# Designing a nanobody against translation initiation factor 1A

The target is translation initiation factor 1A from Candidatus Thermoplasmatota: MEERETDHEGSNEIKGDFGEGVEQRIPLPNRQKGEMMAIVEQHMGGGRLRVLCEDDKARLARIPGKIKKRRWIRTGGLIIIKPWDFQMDKADVVYRYTPTQVANLARKNLIPESLRAFI

The starting nanobody, numbered sequentially like the target, is: QVQLVESGGGLVQAGGSLRLSCAASGSIGNALRQGWYRQAPGKERELVAAIDRDGSTIYADSVKGRFTISRDNAKNTVYLQMNSLKPEDTAVYYCNFWFREYLGGGTVITQYWGKGTPVTVSS

Predicted complex (target, then binder):
């Protein structure tokens, strides 16, 4: 319940409307650190996803153990990923958006054009 | 499984026009995105144009104002009208469709590719 101003380059939160006067922060990708949005194309098993990223590249994304409720990551779901430094066709999942968060992002026109068809 | 067959490619002089067609073996009305990619020798495949379910279009900057994507859902066909062609448009052109499919108790987002139709633009 704290209001957070950005404290690092290129990374922001936005205020989302969750109904009934509820306001929550929705994370955005830290673009300075190479994070970007992606759509889940398919679960590949073993904590891996095939994802379509906002730069129009497909990647194999790993879901790190710290990501909670990983079984709630669905096909067509919106996530933040970070490509690996030395294997740019690979990535880690950084964040999973909820459907309500996706709706907020869509209303604010914050979903990349390349991904909008898949939401 | 959907099969895609491109047609309309060929040799054309610079400044000329071609119209590519992509006929699908099944309904295209449920596609998430219908589009055209191209690949020139020694280059990566690149998006040329796409049309989404809601009718929104995307064009590569290099083709804006010269190329027009359209579709006819009744004929399960997507078109690419290419005007004012340049030698740098020389490539193999591929149609590409994206679908949401239900497979084995889950959904996947799947793409299908045609085999490609060559376009050569001579000076």
């Amino acid at each position: 319940m704290e209001e957070r101003e950005t404290d690092h380059e290129g990374s922001n939160e936005i205020k989302g409307d969750f109904g009934e006067g509820v306001e929550q922060r929705i994370p955005l990708p830290n673009r300075q650190k190479g994070e970007m949005m992606a759509i889940v194309e398919q679960h590949m098993g073993g904590g891996r996803l095939r994802v379509l990223c906002e730069d129009d590249k497909a990647r194999l994304a790993r879901i790190p153990g710290k990501i909670k409720k990983r079984r709630w990551i669905r096909t067509g779901g919106l996530i933040i990923i970070k490509p690996w430094d030395f294997q740019m066709d690979k990535a880690d999942v950084v964040y999973r958006y909820t459907p309500t968060q996706v709706a907020n992002l869509a209303r604010k026109n914050l979903i990349p054009e390349s991904l909008r068809a898949f939401i | 499984q959907v099969q895609l067959v491109e047609s309309g490619g060929g040799l054309v002089q610079a400044g000329g026009s071609l119209r590519l067609s992509c006929a699908a073996s099944g309904s295209i009305g449920n596609a998430l995105r219908q589009g055209w990619y191209r690949q020139a020798p020694g280059k990566e495949r690149e998006l040329v144009a796409a049309i989404d379910r809601d009718g929104s279009t995307i064009y590569a900057d290099s083709v804006k104002g010269r190329f027009t994507i359209s579709r006819d859902n009744a004929k399960n066909t997507v078109y690419l009208q290419m005007n004012s062609l340049k030698p740098e448009d020389t490539a193999v052109y591929y149609c590409n469709f994206w679908f949401r499919e239900y497979l084995g108790g889950g959904t996947v987002i799947t793409q299908y590719w045609g085999k490609g139709t060559p376009v050569t633009v001579s000076s």

Every structure and every verdict on binding here comes from prediction, and none has been measured.

## CDR3 and its neighbouring loops

Step 1 makes the binder swaps I58V+I109V and is predicted to weaken binding greatly. In the starting design, binder I58 in CDR2 rests against target E113. Binder I109 in CDR3 pairs its backbone with that of target E41, hydrogen bonds through its backbone to target R50, and nestles among target E41, T75 and F118. The variant has no reliable pose. Each valine is a carbon shorter, which may loosen the packing, but neither swap can be singled out. The starting design remains the running best.

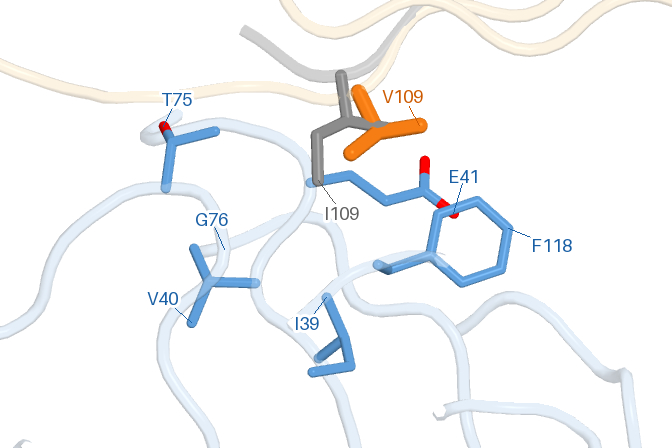
I109V near target I39, E41, T75 and F118, with the old side chain gray, the new one orange and target residues blue. Each close-up shows one of several predicted models, with close polar atoms joined by dashes; the discussion ignores those that don't recur across predictions.

Step 2, L32Y+R33K+I109T, is predicted to weaken binding. In CDR1, binder L32 and R33 both lie against target F118, and R33 also touches target A117 and hydrogen bonds to the backbone of S114. After the swaps the nanobody sits differently: Y32 has no lasting partner, K33 only grazes target M1, and T109 pairs its backbone with target R25. Keeping a positive charge at position 33 does not hold the original site in this combination.

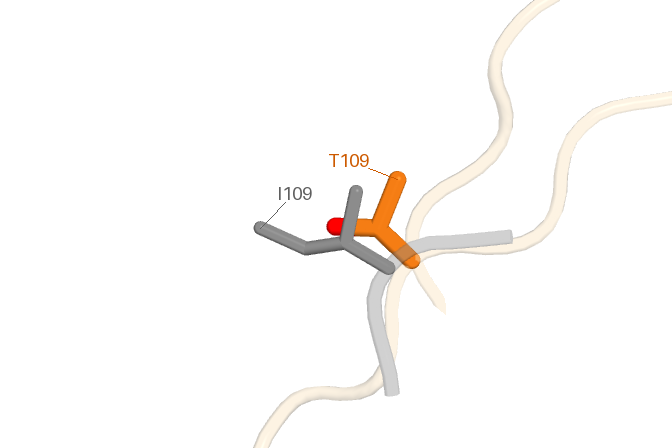
I109T, with the old binder laid onto the new pose.

In step 3, W98Y+T107P is predicted to weaken binding. Binder W98 contacts target E41 and F118, while Y98 contacts target L52 and F118. Binder P107 keeps the backbone hydrogen bond to target T75 but loses threonine's packing there, and binder R100 loses its bond to the T75 backbone. New contacts appear too: binder E44 forms a salt bridge with target K57, binder L47 meets target D56, and binder Q111 bonds to target E41. Added contacts need not mean a better design.

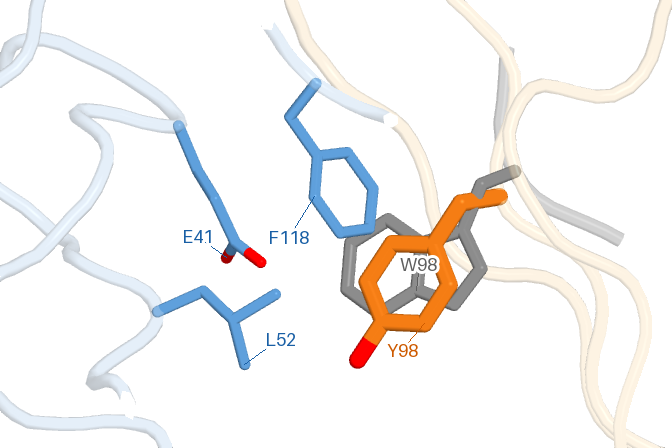
W98Y beside target E41, L52 and F118.

Step 4 introduces L32I+D52N, which is predicted to weaken binding sharply. Binder L32 and D52 lean on adjacent helical residues of the target, F118 and A117. With a branch moved in one side chain and a charge removed from the other, the nanobody can no longer be placed with confidence. The contacts do not reveal which change matters.

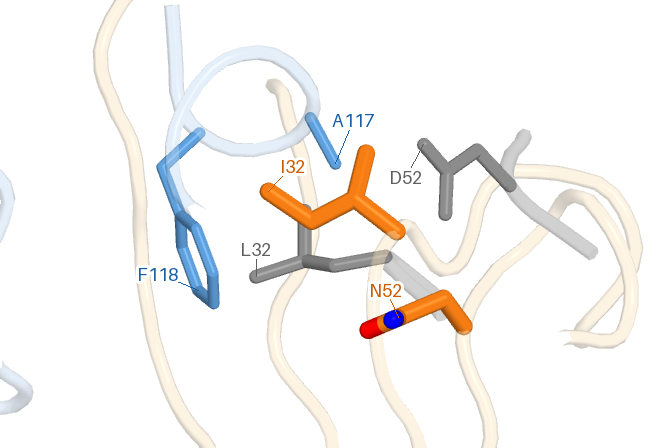
L32I+D52N beside target A117 and F118.

## CDR3 along the target strand

Step 5, W98N+V108T+I109L, is predicted to weaken binding severely. Binder W98 and I109 both press on target E41 and F118, while binder V108 lies against target Q42. The swaps remove a large ring, add polarity and reshape the side chain at 109, and no convincing complex emerges. A loss of well-fitted nonpolar surface is a plausible cause.

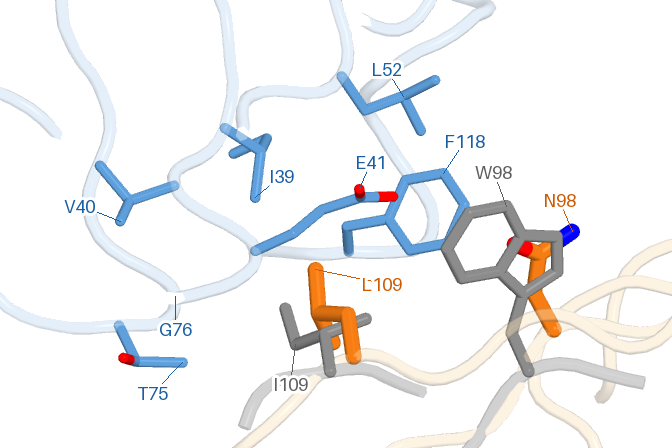
I109L and W98N among target I39, E41, L52, T75 and F118.

With T107V+V108I, step 6 is predicted to weaken binding by a wide margin. Binder T107 touches target T75 and bonds to it through the backbone, next to the contact between binder V108 and target Q42. Valine replaces threonine's hydroxyl with a methyl group, and isoleucine adds a carbon. These look like mild changes, yet they leave no dependable pose from which to read a cause.

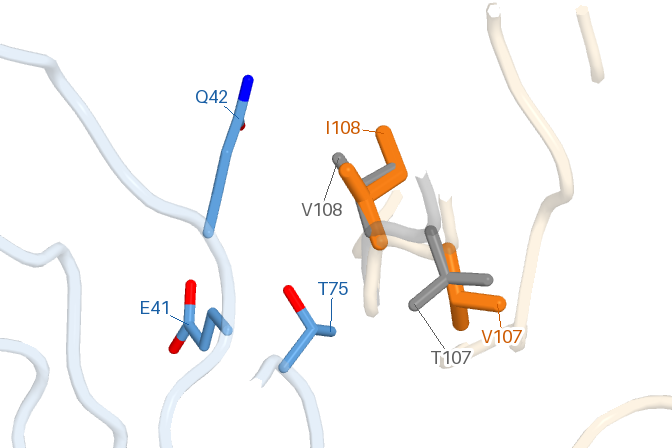
T107V+V108I near target E41, Q42 and T75.

Step 7 tries T57I+V108Y, and the pair is predicted to weaken binding greatly. Binder T57 only brushes target E113, whereas binder V108 sits against target Q42, right beside the backbone pairing at 109. The variant's placement is uncertain. A bulky ring may disturb that pairing, although the swap at 57 could also contribute.

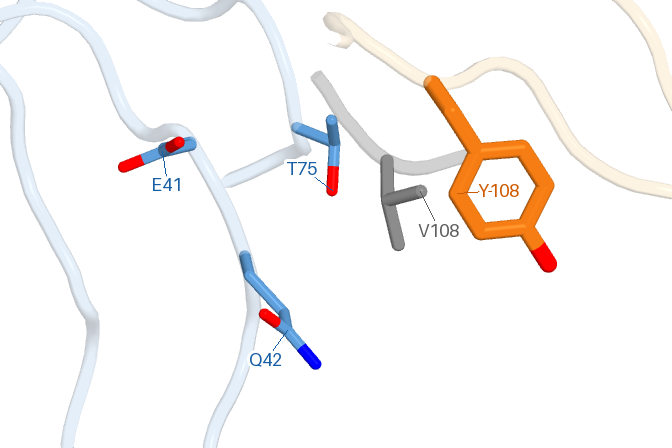
V108Y near target E41, Q42 and T75.

The swaps of step 8, L32K+R100Y+V108L, are predicted to weaken binding drastically. Binder R100 normally hydrogen bonds to the backbones of target T75 and F118, a bridge tyrosine would struggle to copy. Lysine brings a charge to where binder L32 meets target F118, and leucine reshapes the residue facing target Q42. Without a trustworthy pose, these effects cannot be separated.

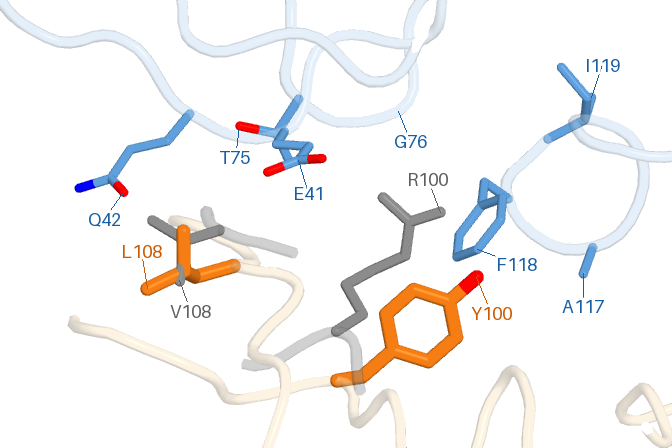
V108L and R100Y overlaid on the earlier pose, near target Q42, T75 and F118.

## The target helix and the T75 loop

Step 9, I58L+T107P, is predicted to strengthen binding. Binder L58 rests on target E113 as isoleucine did, and binder P107 keeps both the packing and the backbone hydrogen bond with target T75. These unchanged contacts do not explain the gain. Leucine may fit better, or proline may stiffen CDR3, though step 3 shows that proline does not guarantee an improvement. Both swaps enter the running best.

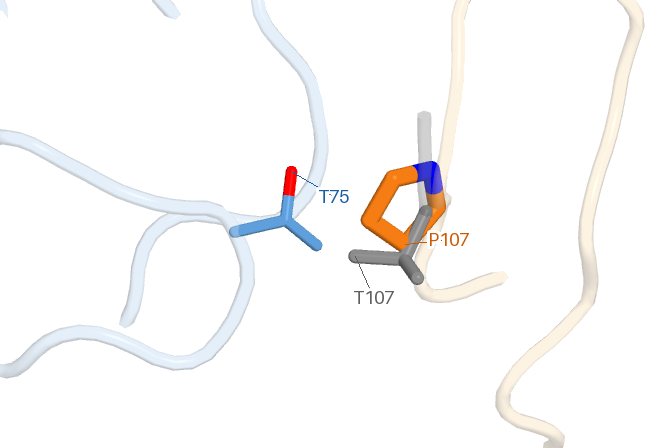
T107P beside target T75.

In step 10, R33H+W98G is predicted to weaken binding heavily. In the running best, binder R33 bonds to the backbones of target E113 and S114 and lies across A117 and F118, while binder W98 contacts target E41, L52 and F118. Histidine lacks arginine's reach, and glycine has no side chain. No credible pose results, perhaps because target F118 loses cover from both loops.

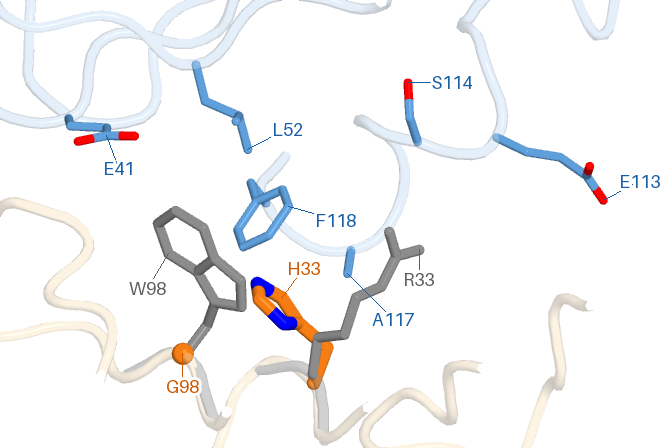
R33H+W98G overlaid on the earlier pose, near target E41, L52, S114 and F118.

Step 11 combines R33G+D52E+L58I and is predicted to weaken binding greatly. These binder positions had engaged target E113, S114, A117 and F118. Now the nanobody shifts: G33 makes no stable contact, E52 lies against target N109, and I58 just skims target R107. The shift suggests that the replaced side chains help locate the binder on the helix.

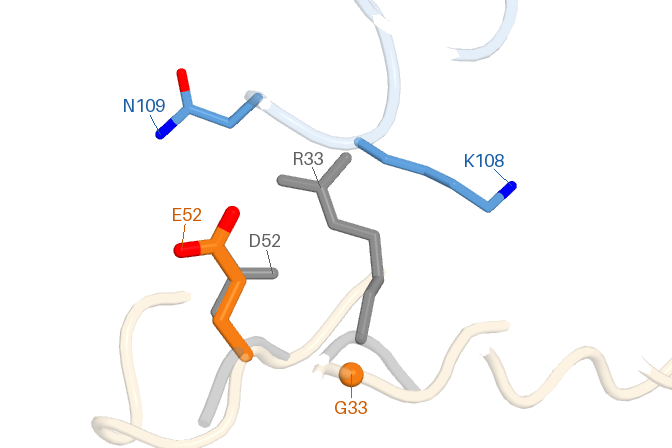
R33G and D52E near target K108 and N109, with the old binder laid onto the new pose.

Step 12 applies only R33G+D52E, which is also predicted to weaken binding greatly. Glycine removes the side chain that bonded to the target helix, and glutamate lengthens the one beside target A117. The nanobody finds no well-defined position. Since binder L58 is retained, these two swaps are enough for a large loss, though their shares remain unknown.

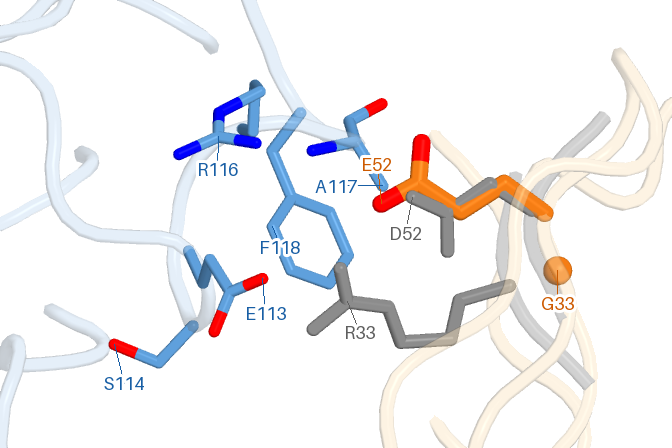
R33G+D52E overlaid on the earlier pose, near target E113, S114, R116, A117 and F118.

R33Y+L58I, in step 13, is predicted to weaken binding steeply. Tyrosine could in principle lie against target A117 and F118, but it cannot reproduce arginine's spread of hydrogen bond donors, and no reliable complex forms. Isoleucine at binder position 58 already contacted target E113 in the starting design, so suspicion falls mainly on R33Y, without proof.

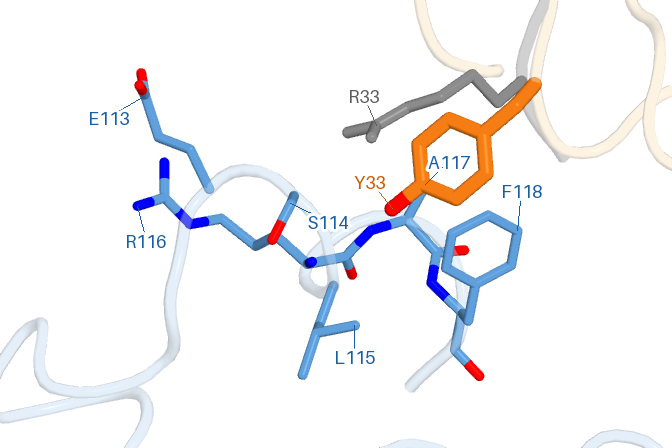
R33Y overlaid on the earlier pose, beside target E113 through F118.

Step 14 makes L58M+I109F and is predicted to weaken binding substantially. Binder M58 keeps target E113 and adds S114. Binder F109 still touches target F118 and reaches I39 and G76, but the backbone bonds to target E41 and R50 are gone. Binder P107 loses its bond to target T75, binder V108 leaves target Q42, and binder R33 leaves target A117, although binder R100 gains a bond to the target F118 backbone. The larger ring probably pries CDR3 away from the strand, an example of how side chains can govern backbone bonds.

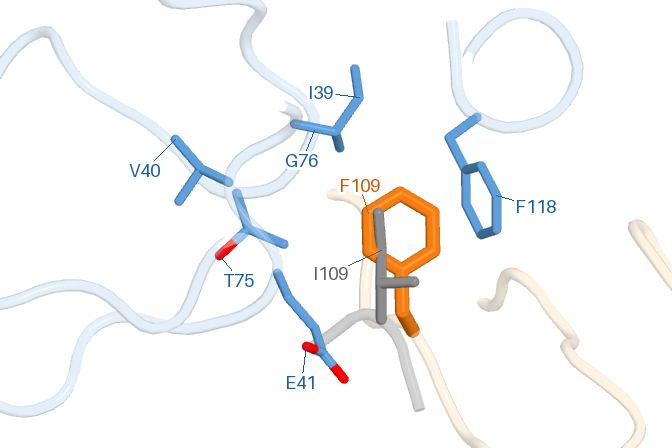
I109F among target I39, V40, E41, T75, G76 and F118.

Step 15, L32F+R33Y+D52T, is predicted to weaken binding severely. The three original binder residues together cover target A117 and F118, with R33 also bonding to the helix backbone. The variant cannot be placed reliably. Aromatic rings might seem natural partners for target F118, but here they may crowd it while giving up arginine's hydrogen bonds.

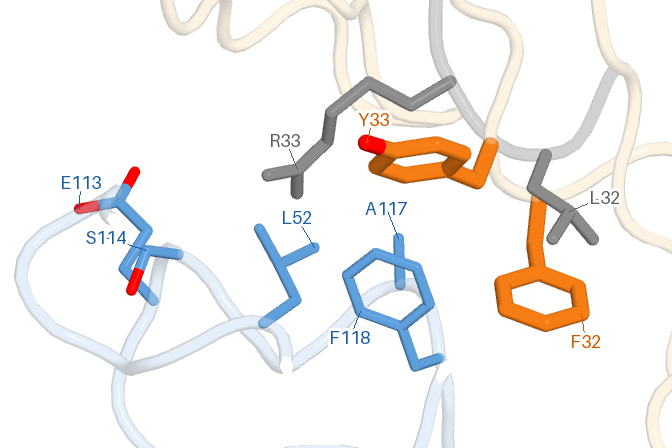
R33Y and L32F near target L52, E113, S114, A117 and F118.

In step 16, L58R+R100S+P107T is predicted to weaken binding sharply. Binder L58 rests on target E113 and binder P107 holds target T75, while binder R100 now makes only glancing contact with target T75, G76 and F118. Arginine at 58 could in principle pair with target E113, but there is no dependable pose to support that idea. The variant also discards both swaps from step 9, so the cause stays open.

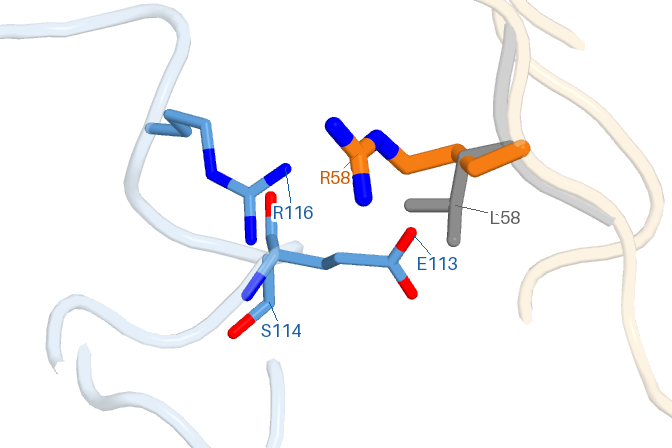
L58R overlaid on the earlier pose, near target E113, S114 and R116.

## CDR3 around target H43, T75 and F118

Step 17 introduces G106Q+P107K, which is predicted to strengthen binding. Binder G106 had no consistent partner, whereas Q106 hydrogen bonds to the backbone of target H43. Binder K107 keeps proline's packing and backbone bond with target T75, and binder R100 regains a bond to the target F118 backbone. Extending the contact along the strand is a likely benefit, although neither swap is tested alone. Both join the running best.

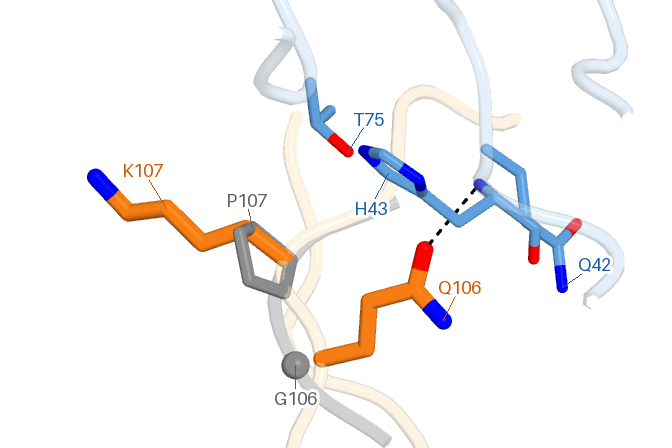
G106Q+P107K beside target Q42, H43 and T75.

Step 18, D52S+W98Y+R100Y, is predicted to strengthen binding. Binder S52 stays against target A117 but gives up the salt bridge that D52 makes with target R116 in the running best. Binder Y98 keeps target L52 and F118 while releasing E41, and binder Y100 lies on target T75 in place of arginine's bond to the F118 backbone.

Binder R33 changes partners too. It gains a salt bridge with target D56, loses its bond to the target E113 backbone, and no longer sits near the like charge of target R116. This more favorable charge environment may account for the gain. W98Y and R100Y each appeared in weaker variants earlier, so a losing combination does not condemn all its members. All three swaps are kept.

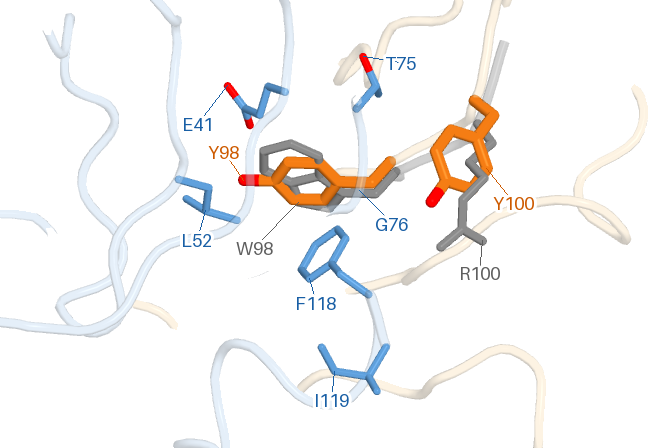
W98Y and R100Y among target E41, L52, T75 and F118.

## The interface as a whole

The overall best is the design from step 18, carrying D52S+I58L+W98Y+R100Y+G106Q+T107K. Together these swaps are predicted to strengthen binding greatly over the start, and the interface is modelled with confidence.

Its sequence is: QVQLVESGGGLVQAGGSLRLSCAASGSIGNALRQGWYRQAPGKERELVAAISRDGSTLYADSVKGRFTISRDNAKNTVYLQMNSLKPEDTAVYYCNFYFYEYLGGQKVITQYWGKGTPVTVSS

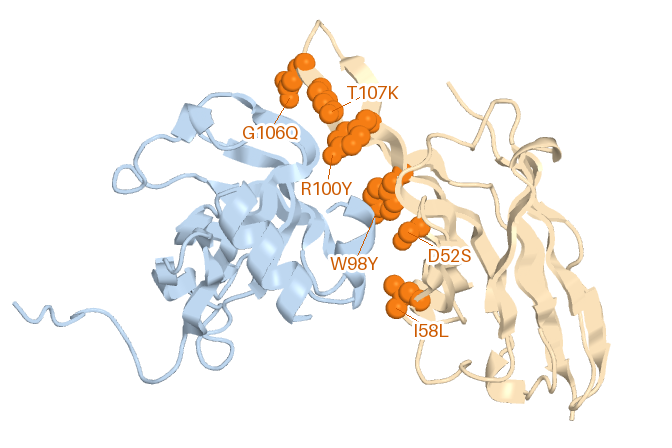
The whole final complex, with the target pale blue, the binder pale orange and side chains that differ from the start as orange spheres.

The predictions favor a binder that holds both the target strand from E41 to H43 and the helical patch from E113 to F118. On the strand, they favor isoleucine at binder position 109, with its backbone bonded to target E41 and R50, and a compact valine at 108 against target Q42. Glutamine at 106 extends the contact to target H43. Binder position 107 is more permissive, since threonine, proline and lysine all bond to target T75 through the backbone. Tyrosine at 100 offers that same target residue a ring to rest against.

At the helix, the favored design surrounds target F118 with binder L32, R33, I109 and an aromatic residue at 98. Arginine at 33 supplies packing, a bond to the target S114 backbone and a salt bridge to target D56, which also hydrogen bonds to binder framework residue Y37. A small serine at 52 suits target A117, and leucine at 58 suits target E113.

The predictions disfavor every tested combination that replaces binder L32, R33, V108 or I109, even conservatively, or that removes the ring at 98. Because those swaps always come with others, this is a pattern and does not prove each residue essential. The favored course is to preserve that core and vary the positions around it.